# Fitting a minibinder to the loops of uroporphyrin-III methyltransferase

How does a small helical protein grip a surface made largely of loops? This site on a bacterial uroporphyrin-III methyltransferase mixes arginines, lysines and histidines with acidic residues, exposed glycine backbone and scattered nonpolar side chains. A binder has to cover the greasy spots while compensating the polar groups for the water it displaces.

The target sequence: MSTTIPADNIRLKRAYEKPADTDGVRILVDRLWPRGVSKEAAALDQWMKDIAPSSALRKWFGHDPARWPEFQQRYEVELRDHSEQLAELRAAARKGPITLVYSAHDEQHNDAVVLRRLLLGRKPAA

The starting binder, 65 residues long: MLIAGLTKAEFNEYLELNEILFEYDEQPYEPPEEPTAEDKEYNRKADRYYELYMIQLAAYNAGLQ

Here is the predicted structure of the unmutated complex.
Amino acid sequence: MSTTIPADNIRLKRAYEKPADTDGVRILVDRLWPRGVSKEAAALDQWMKDIAPSSALRKWFGHDPARWPEFQQRYEVELRDHSEQLAELRAAARKGPITLVYSAHDEQHNDAVVLRRLLLGRKPAA
Amino acid sequence: MLIAGLTKAEFNEYLELNEILFEYDEQPYEPPEEPTAEDKEYNRKADRYYELYMIQLAAYNAGLQ
């Protein structure tokens, strides 16, 4: 059994986009529920709200482009406290596609991008 | 005169929207069957906030501060 996670097995999708069967396991990784999205429309398998950046970090970042490099470092530090949740996500991604669902408008500069990169950058022992 | 690519009025609007959206985010929220009027107002403000953010991002990428 492969211990490497294929990059295509960890996908990103905005909560406001339509769910698809190809999404696999759908996991909301925001601390707050995306406003205006019903539970039925979200079609989530899990809400892992505690893995999201702290409220203080999110407020500090404010999607300020100048703060993006430091945000990534600070969020990665926070993620060190969530090793069991990271292991859960990696285990799921080894079995098949998962989709990290997020609500941010900026698809390139958001916490889900950081989380995906961290999940893929930590390989299990060969 | 521009501030991070925004007029002074736009920059003040951006700061106000940031505070308003944060106040919304601090409230308890139960997902409804359909968007409420408050959800629509929140999302309109979030869309405007993002528009102003994109202007600042373009200025940042052009080397303006």
């Amino acid at each position: 059994m492969s211990t490497t996670i294929p990059a295509d097995n960890i996908r990103l999708k905005r909560a406001y986009e339509k769910p698809a069967d190809t999404d696999g396991v759908r996991i909301l990784v925001d601390r707050l529920w995306p406003r205006g999205v019903s539970k039925e429309a979200a079609a989530l398998d899990q809400w892992m709200k505690d893995i999201a950046p702290s409220s203080a970090l999110r407020k500090w970042f404010g999607h300020d482009p100048a703060r993006w490099p430091e945000f990534q470092q600070r969020y990665e530090v926070e993620l060190r406290d969530h090793s069991e949740q990271l292991a859960e996500l990696r285990a799921a991604a080894r079995k098949g596609p998962i989709t990290l669902v997020y609500s941010a408008h900026d698809e390139q500069h958001n916490d889900a991008v950081v989380l995906r990169r961290l999940l893929l950058g930590r390989k299990p022992a060969a | 005169m521009l501030i991070a690519g925004l007029t002074k009025a736009e920059f003040n609007e951006y700061l106000e929207l940031n505070e308003i959206l944060f106040e919304y985010d601090e409230q308890p929220y139960e997902p409804p069957e359909e968007p409420t009027a408050e959800d629509k107002e929140y999302n309109r403000k979030a869309d405007r906030y993002y528009e102003l953010y994109m202007i600042q991002l373009a200025a940042y990428n052009a080397g303006l501060q």

The binder faces the site with two helices and the loop that joins them. Every structure and outcome here comes from prediction, and none has been measured. Each mutant is built on the best design so far, called the reference, and is judged against it. Substitutions carry forward only when a mutant becomes the new reference.

## The two ends of helix 2

The first mutant combines E38A and Y42E near the start of helix 2, where binder Y42 rests against target R35 and binder E38 only grazes it. The pair is computed to be strongly unfavorable. No reliable bound arrangement emerges, so there are no new contacts to inspect. Losing the aromatic surface beside the arginine may matter, but the two substitutions cannot be separated.

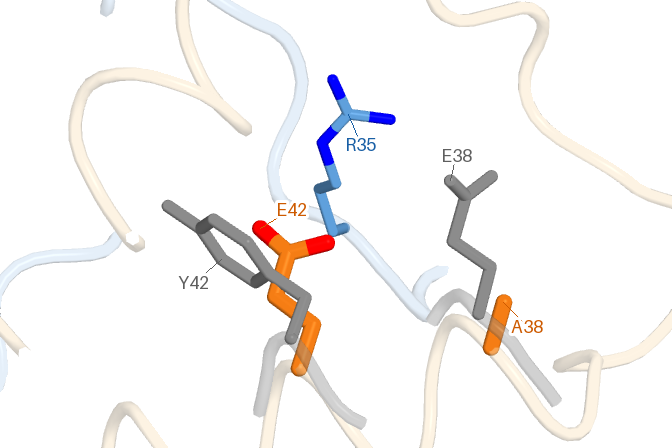
Y42E and E38A beside target R35, with old side chains in gray, new ones in orange and target residues in blue. Only one of the repeated predictions is pictured each time, with dashes for its possible hydrogen bonds; only those that persist from model to model count as bonds in the text.

At the other end of the helix, Y60F removes the hydroxyl from a tyrosine lying against target A66. The change is computed to be neutral. Phenylalanine touches target P65 as well as A66, suggesting that the ring is enough for this small nonpolar patch.

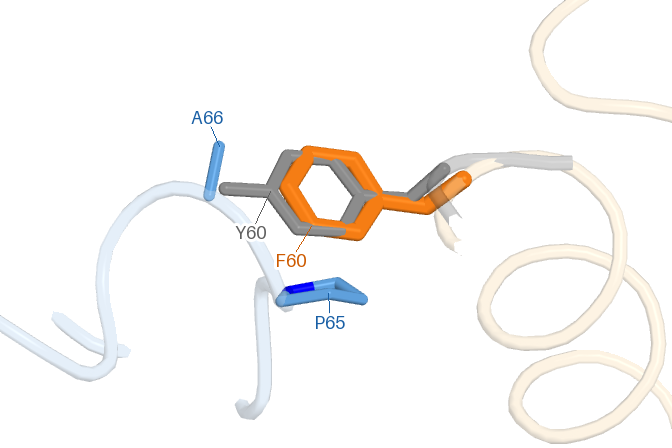
Y60F with target P65 and A66.

## Helix 1 and the connecting loop

Y14K replaces a helix 1 tyrosine that hydrogen bonds to the backbone of target G62. This mutant is computed to be favorable and becomes the reference. Lysine keeps the bond, while binder Y49 gains contact with target H63 and binder Y24 loses its backbone hydrogen bond to target R35. A flexible side chain with a charged tip may reach a backbone carbonyl more comfortably than a rigid phenol does.

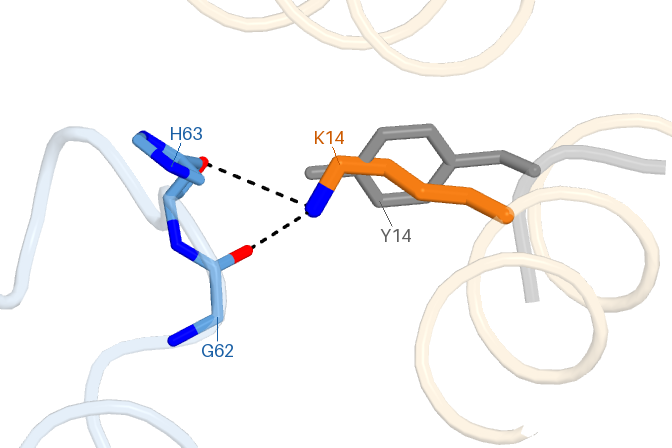
Y14K with target G62 and H63.

In the binder's loop, Y29 lies against target W33 and R35 and hydrogen bonds to the backbone of G36. Making it acidic with Y29E is computed to be unfavorable. The glutamate forms a salt bridge with R35, but the tyrosine's contacts go, binder E38 loses its own bridge to R35, and binder D39 leaves target G36. Another charge near this arginine seems a poor exchange for a ring that both packs and bonds.

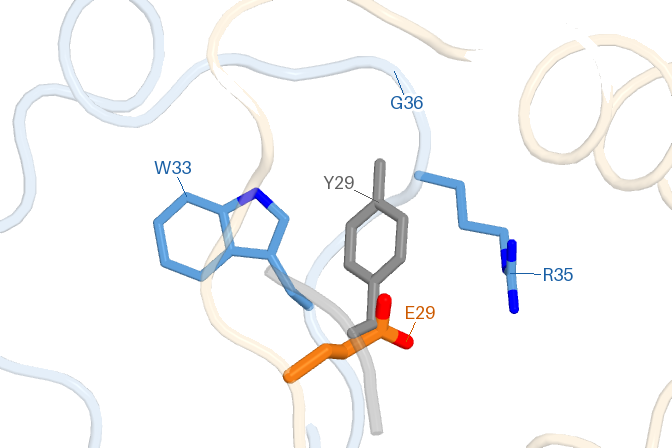
Y29E with target W33, R35 and G36.

The next mutant pairs N18Y with E30R. Binder N18 only brushes target K59 and G62, whereas binder E30 forms a salt bridge with target K39. Together they are computed to be unfavorable. The new tyrosine lies against K59 and G62 and bonds to the K59 backbone, but the arginine finds no lasting partner. Binder K14 also loses its bond to G62, and binder E38 its bridge to target R35. The tyrosine may displace K14, the charge reversal may be costly, or both.

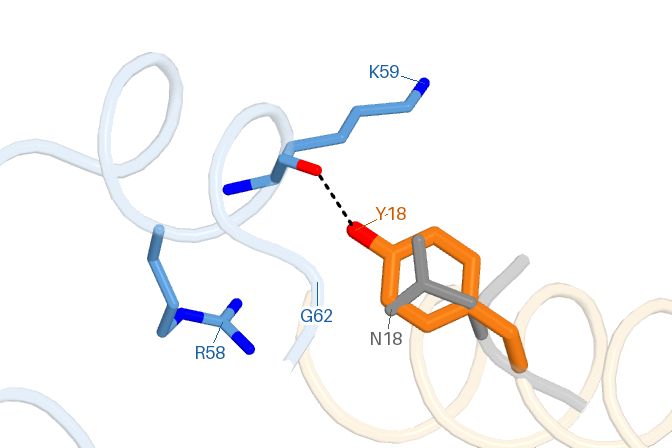
N18Y with target R58, K59 and G62.

Y29F and D39S alter two residues around the same target loop. Binder Y29 covers target W33 and R35 and bonds to the G36 backbone, while binder D39 pairs with the charge of R35 and touches G36. The result is computed to be strongly unfavorable, and the binder can no longer be placed with confidence. Removing a hydroxyl and a carboxylate together plausibly takes away the polar anchors that position it, though their separate shares are unknown.

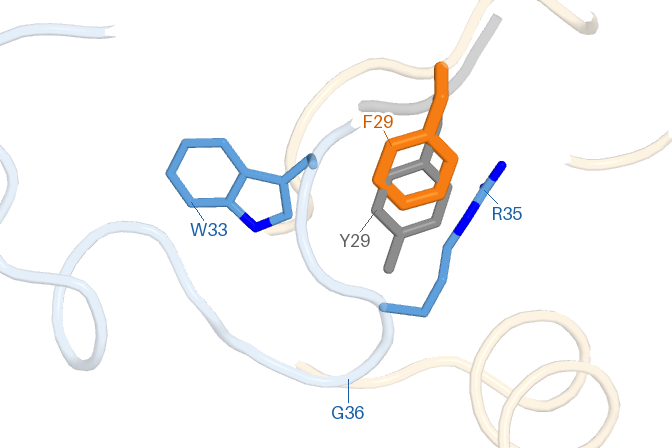
Y29F with target W33, R35 and G36.

## Around target H63 and P65

F22Q and L57F remove a ring from one helix and add one to the other. Binder F22 sits against target S55, R58 and K59, and binder L57 against target P65 and H109. This combination is computed to be neutral. The glutamine makes no steady contact, while the new phenylalanine keeps the leucine's partners and reaches target W68. Binder Y24 gains contacts with target R35 and binder Y49 bonds to target H63, but binder Y53 loses its bond to target D106. Gains and losses may simply cancel.

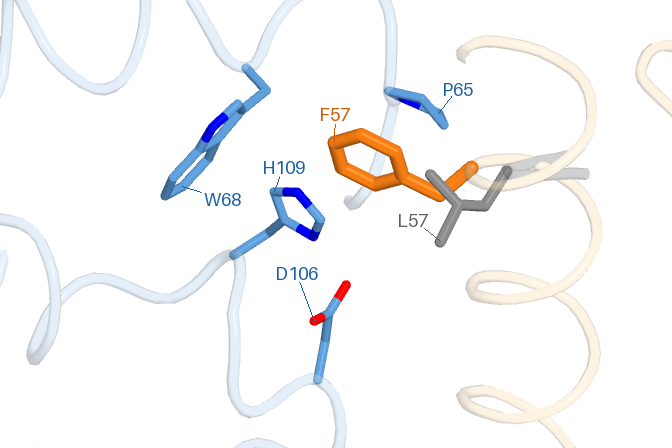
L57F with target P65, W68, D106 and H109.

L57M changes only that leucine beside target P65 and H109, and is computed to make little difference. Methionine touches the same residues, so the patch appears content with either nonpolar chain.

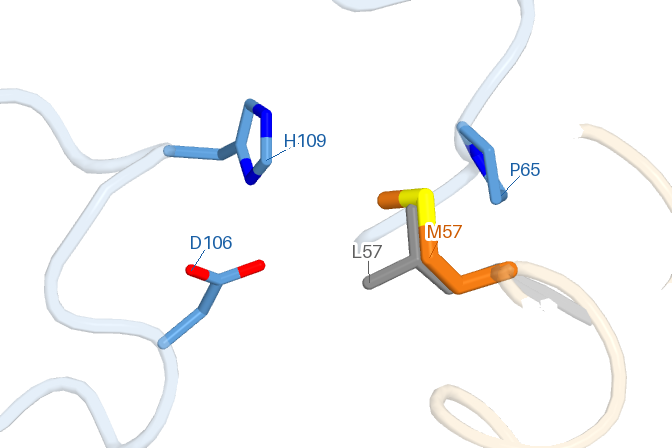
L57M with target P65, D106 and H109.

Y49L puts a smaller, aliphatic residue in place of a helix 2 tyrosine that bonds to the backbone of target G62 and leans on H63. It is computed to be favorable, and the reference now carries both Y14K and Y49L. Leucine still touches H63, and binder N18 gains hydrogen bonds to H63 and the G62 backbone. Removing the ring probably gives the asparagine room to take over the polar work.

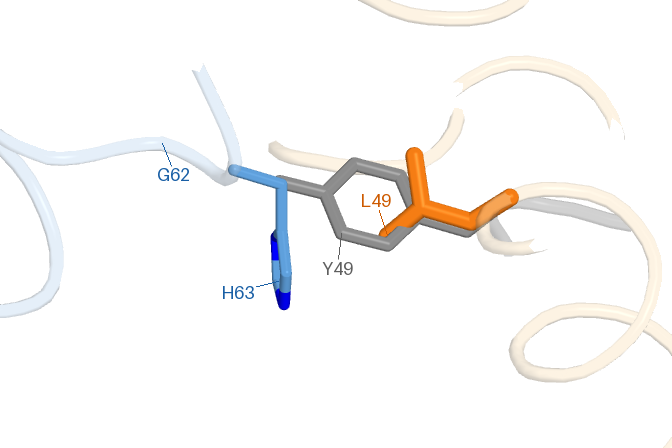
Y49L with target G62 and H63.

## Around target R35, S38 and H105

D39Y and D47N each remove a negative charge from helix 2. Binder D39 forms a salt bridge with target R35 and touches G36, and binder D47 hydrogen bonds to target H105. The mutant is computed to be strongly unfavorable. Asparagine keeps the H105 bond and tyrosine lies against R35 and G36, but the salt bridge is gone, and binder Y29 and P35 both lose hold of target G36. New helix 1 contacts with target R31 and S55 do not compensate. Disruption around R35 is a likely cause, although D47N may contribute.

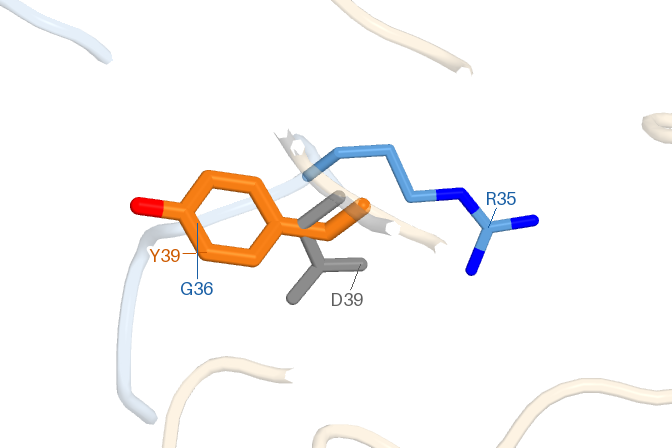
D39Y with target R35 and G36.

E33P places a proline in the binder's loop, where the glutamate only skims target S38. The effect is computed to be neutral. Proline is just as marginal a contact, and binder Y29 and D39 lose their interactions with target G36. The contacts do not explain why those losses are tolerated here.

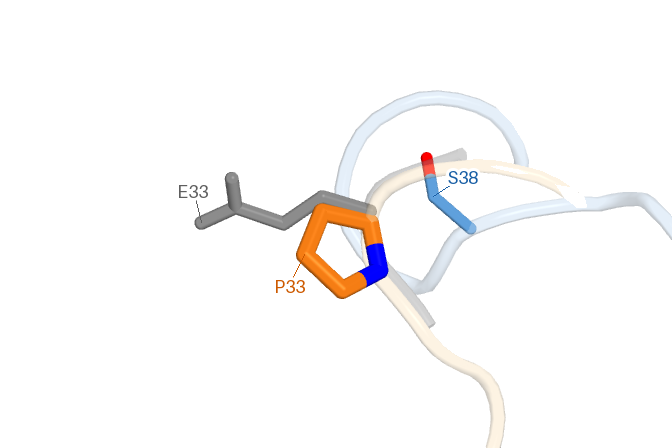
E33P with target S38.

E33D shortens the same glutamate near target S38 while keeping its charge. This mutant is computed to be on a par with the reference. Aspartate also hardly reaches the serine, as might be expected at the rim of an interface.

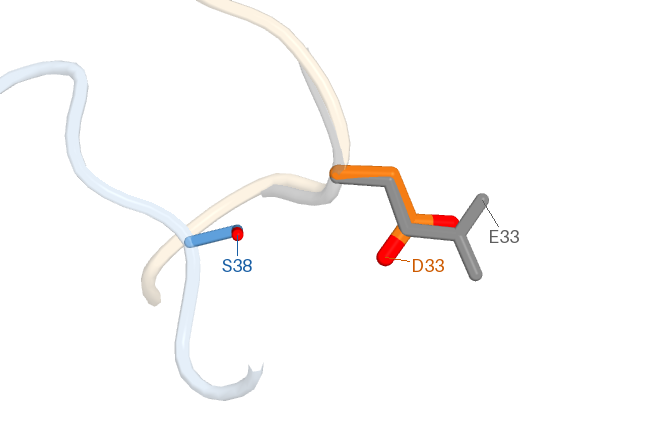
E33D with target S38.

On helix 2, binder Y50 lies across target H105 and D106. Replacing it through Y50L is computed to be unfavorable. Leucine touches both residues, but binder Y53 loses its hydrogen bond to D106, and added contacts elsewhere, including binder N43 with target Y16 and binder A46 with H105, do not make up the difference. The broad ring may fit this polar loop better and help align Y53. The same exchange thus has opposite effects at neighboring binder positions 49 and 50.

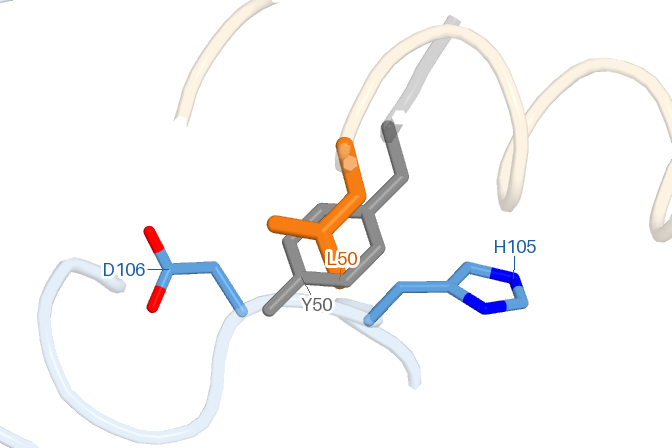
Y50L with target H105 and D106.

## The helical faces and their margins

F22W enlarges the ring that meets target R58 and K59, and the accompanying P32A replaces a loop proline in faint contact with target S38. The pair is computed to be favorable, so both substitutions join the reference. Tryptophan spans target S55, R58 and K59, alanine stays at the margin, and binder D25 gives up some packing against R58. A larger ring may cover the long arginine and lysine side chains better, but a more flexible loop could also help.

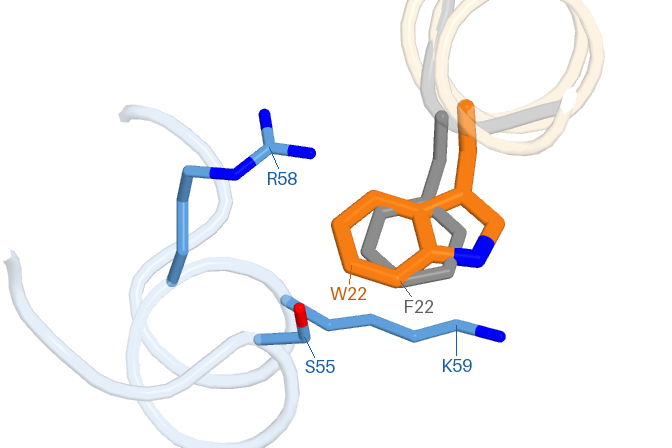
F22W with target S55, R58 and K59.

M1N changes the binder's first residue, which has no stable contact with the target. It is computed to be neutral. Asparagine makes no lasting contact either, consistent with a terminus that lies outside the interface.

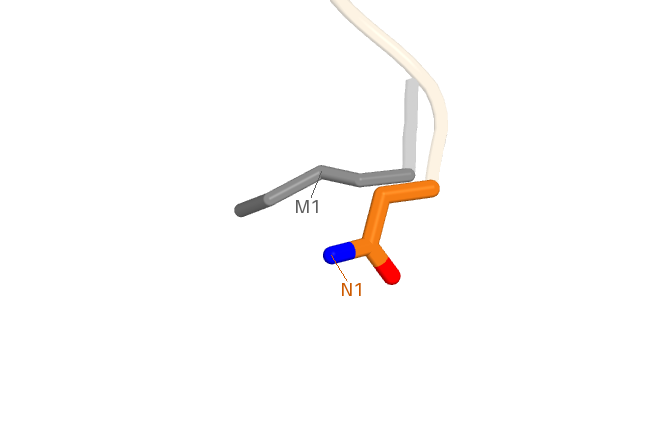
M1N, with no target residue close enough to be drawn.

L49F puts an aromatic ring where the binder's leucine touches target H63. This substitution is computed to be unfavorable. Phenylalanine still meets H63, but binder K14 loses its packing and hydrogen bond there, and binder N18 loses its bond to the target G62 backbone. With both tyrosine and phenylalanine trailing leucine, the likely lesson is that a ring at position 49 crowds its polar neighbors.

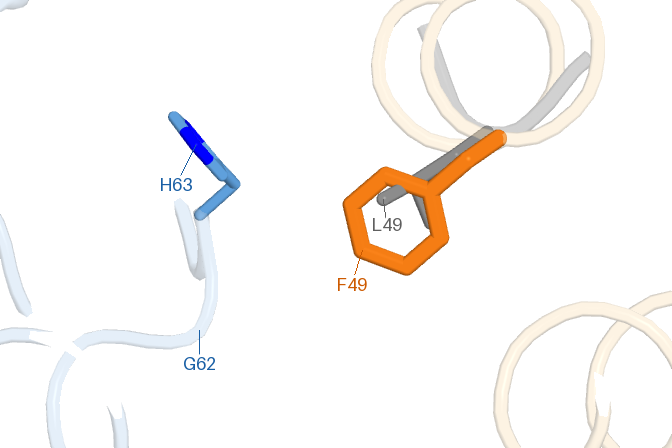
L49F with target G62 and H63.

## Along the target from W33 to E40

E33P appears again, now beside the binder's A32 and in a reference where E33 sits near the like charge of target E40. The outcome is computed to be essentially unchanged. Proline removes that pairing and lightly touches target S38. The repulsion is probably weak at this exposed edge, or else its relief is offset by a stiffer backbone.

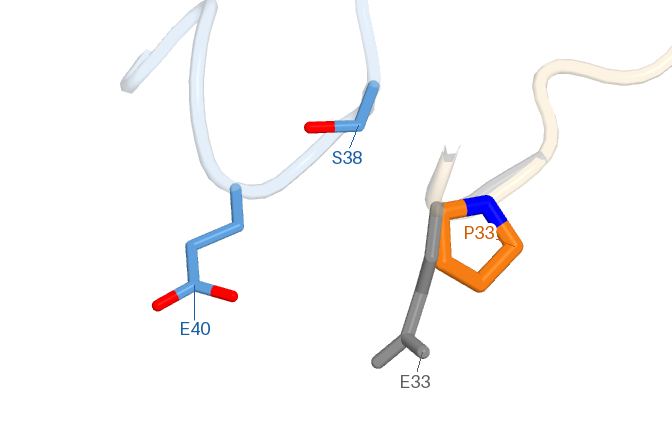
E33P with target S38 and E40.

N12E and N43E add an acid to each helix. Binder N12 has no regular partner on the target, while binder N43 hydrogen bonds to the backbone of target R35. Their joint effect is computed to be neutral. E12 remains unengaged, E43 bonds to target H105 instead, and binder E38 loses its salt bridge to R35. The new bond may roughly balance what is lost.

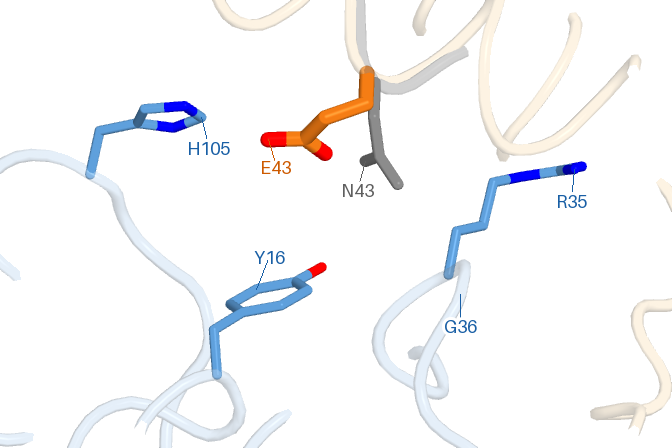
N43E with target Y16, R35, G36 and H105.

Y29E and P31Q change two loop residues that both lie against target W33. Binder Y29 also meets target R35 and the G36 backbone, and binder P31 touches target K39. This mutant is computed to be strongly unfavorable. Glutamine stays against W33 but loses K39, and glutamate makes no steady contact. The result agrees with the earlier cost of Y29E alone. Losing the proline's rigidity may deepen it, though the reference has also changed in between.

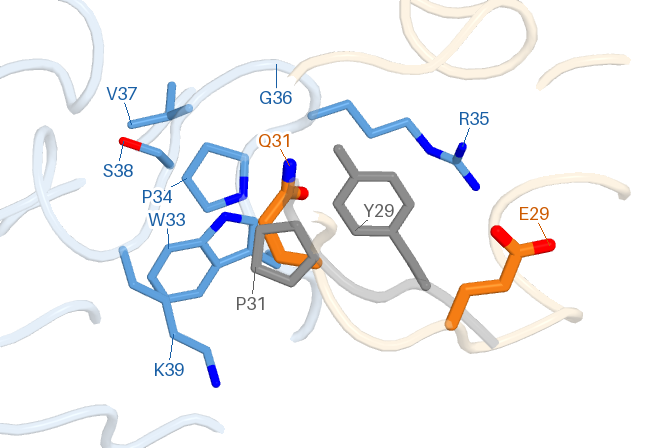
P31Q and Y29E with the target stretch from W33 to K39.

## What this target wants from a binder

The best design in the series carries Y14K, F22W, P32A and Y49L. It is computed to be far more favorable than the start, and its interface is predicted with confidence.

Its sequence: MLIAGLTKAEFNEKLELNEILWEYDEQPYEPAEEPTAEDKEYNRKADRLYELYMIQLAAYNAGLQ

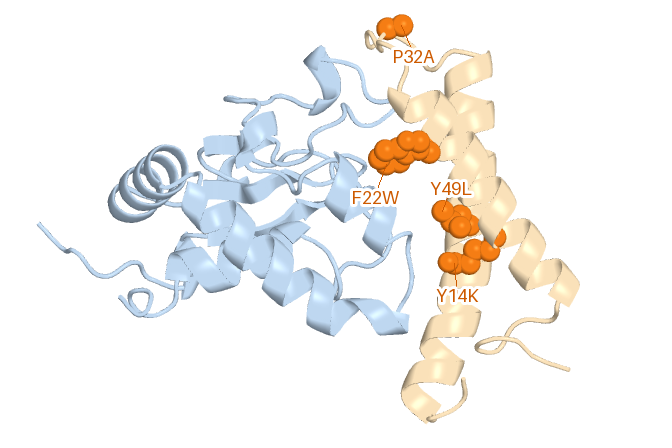
The whole final complex, with the target in pale blue, the binder in pale orange and the side chains that differ from the start as orange spheres.

The predictions favor a binder that surrounds target W33, R35 and G36 with both rings and acids. Binder Y29, P31 and Y42 supply the packing, Y29 also bonds to the backbone, and E38 and D39 pair with the arginine. Every strongly unfavorable mutant alters at least one of these residues. All are double substitutions, however, and only Y29 is shown to matter on its own.

At target G62 and H63, the models prefer hydrogen bonding side chains with room to work: lysine at binder position 14 and asparagine at 18, next to a leucine at 49. Against target H105 and D106 they prefer tyrosine to leucine at binder position 50, with binder D47 and Y53 providing hydrogen bonds. Beside target R58 and K59, the best design has a salt bridge from binder D25 and a tryptophan at 22, whose predicted benefit is seen only together with P32A.

Binder positions 1, 33, 57 and 60 tolerate the substitutions tried, with nonpolar side chains at 57 and 60 covering the area around target P65. The predictions argue against trading the rings near target R35 for acids, against combinations that remove binder D39, and against aromatic bulk at position 49, where it appears to cost the neighboring residues their hydrogen bonds.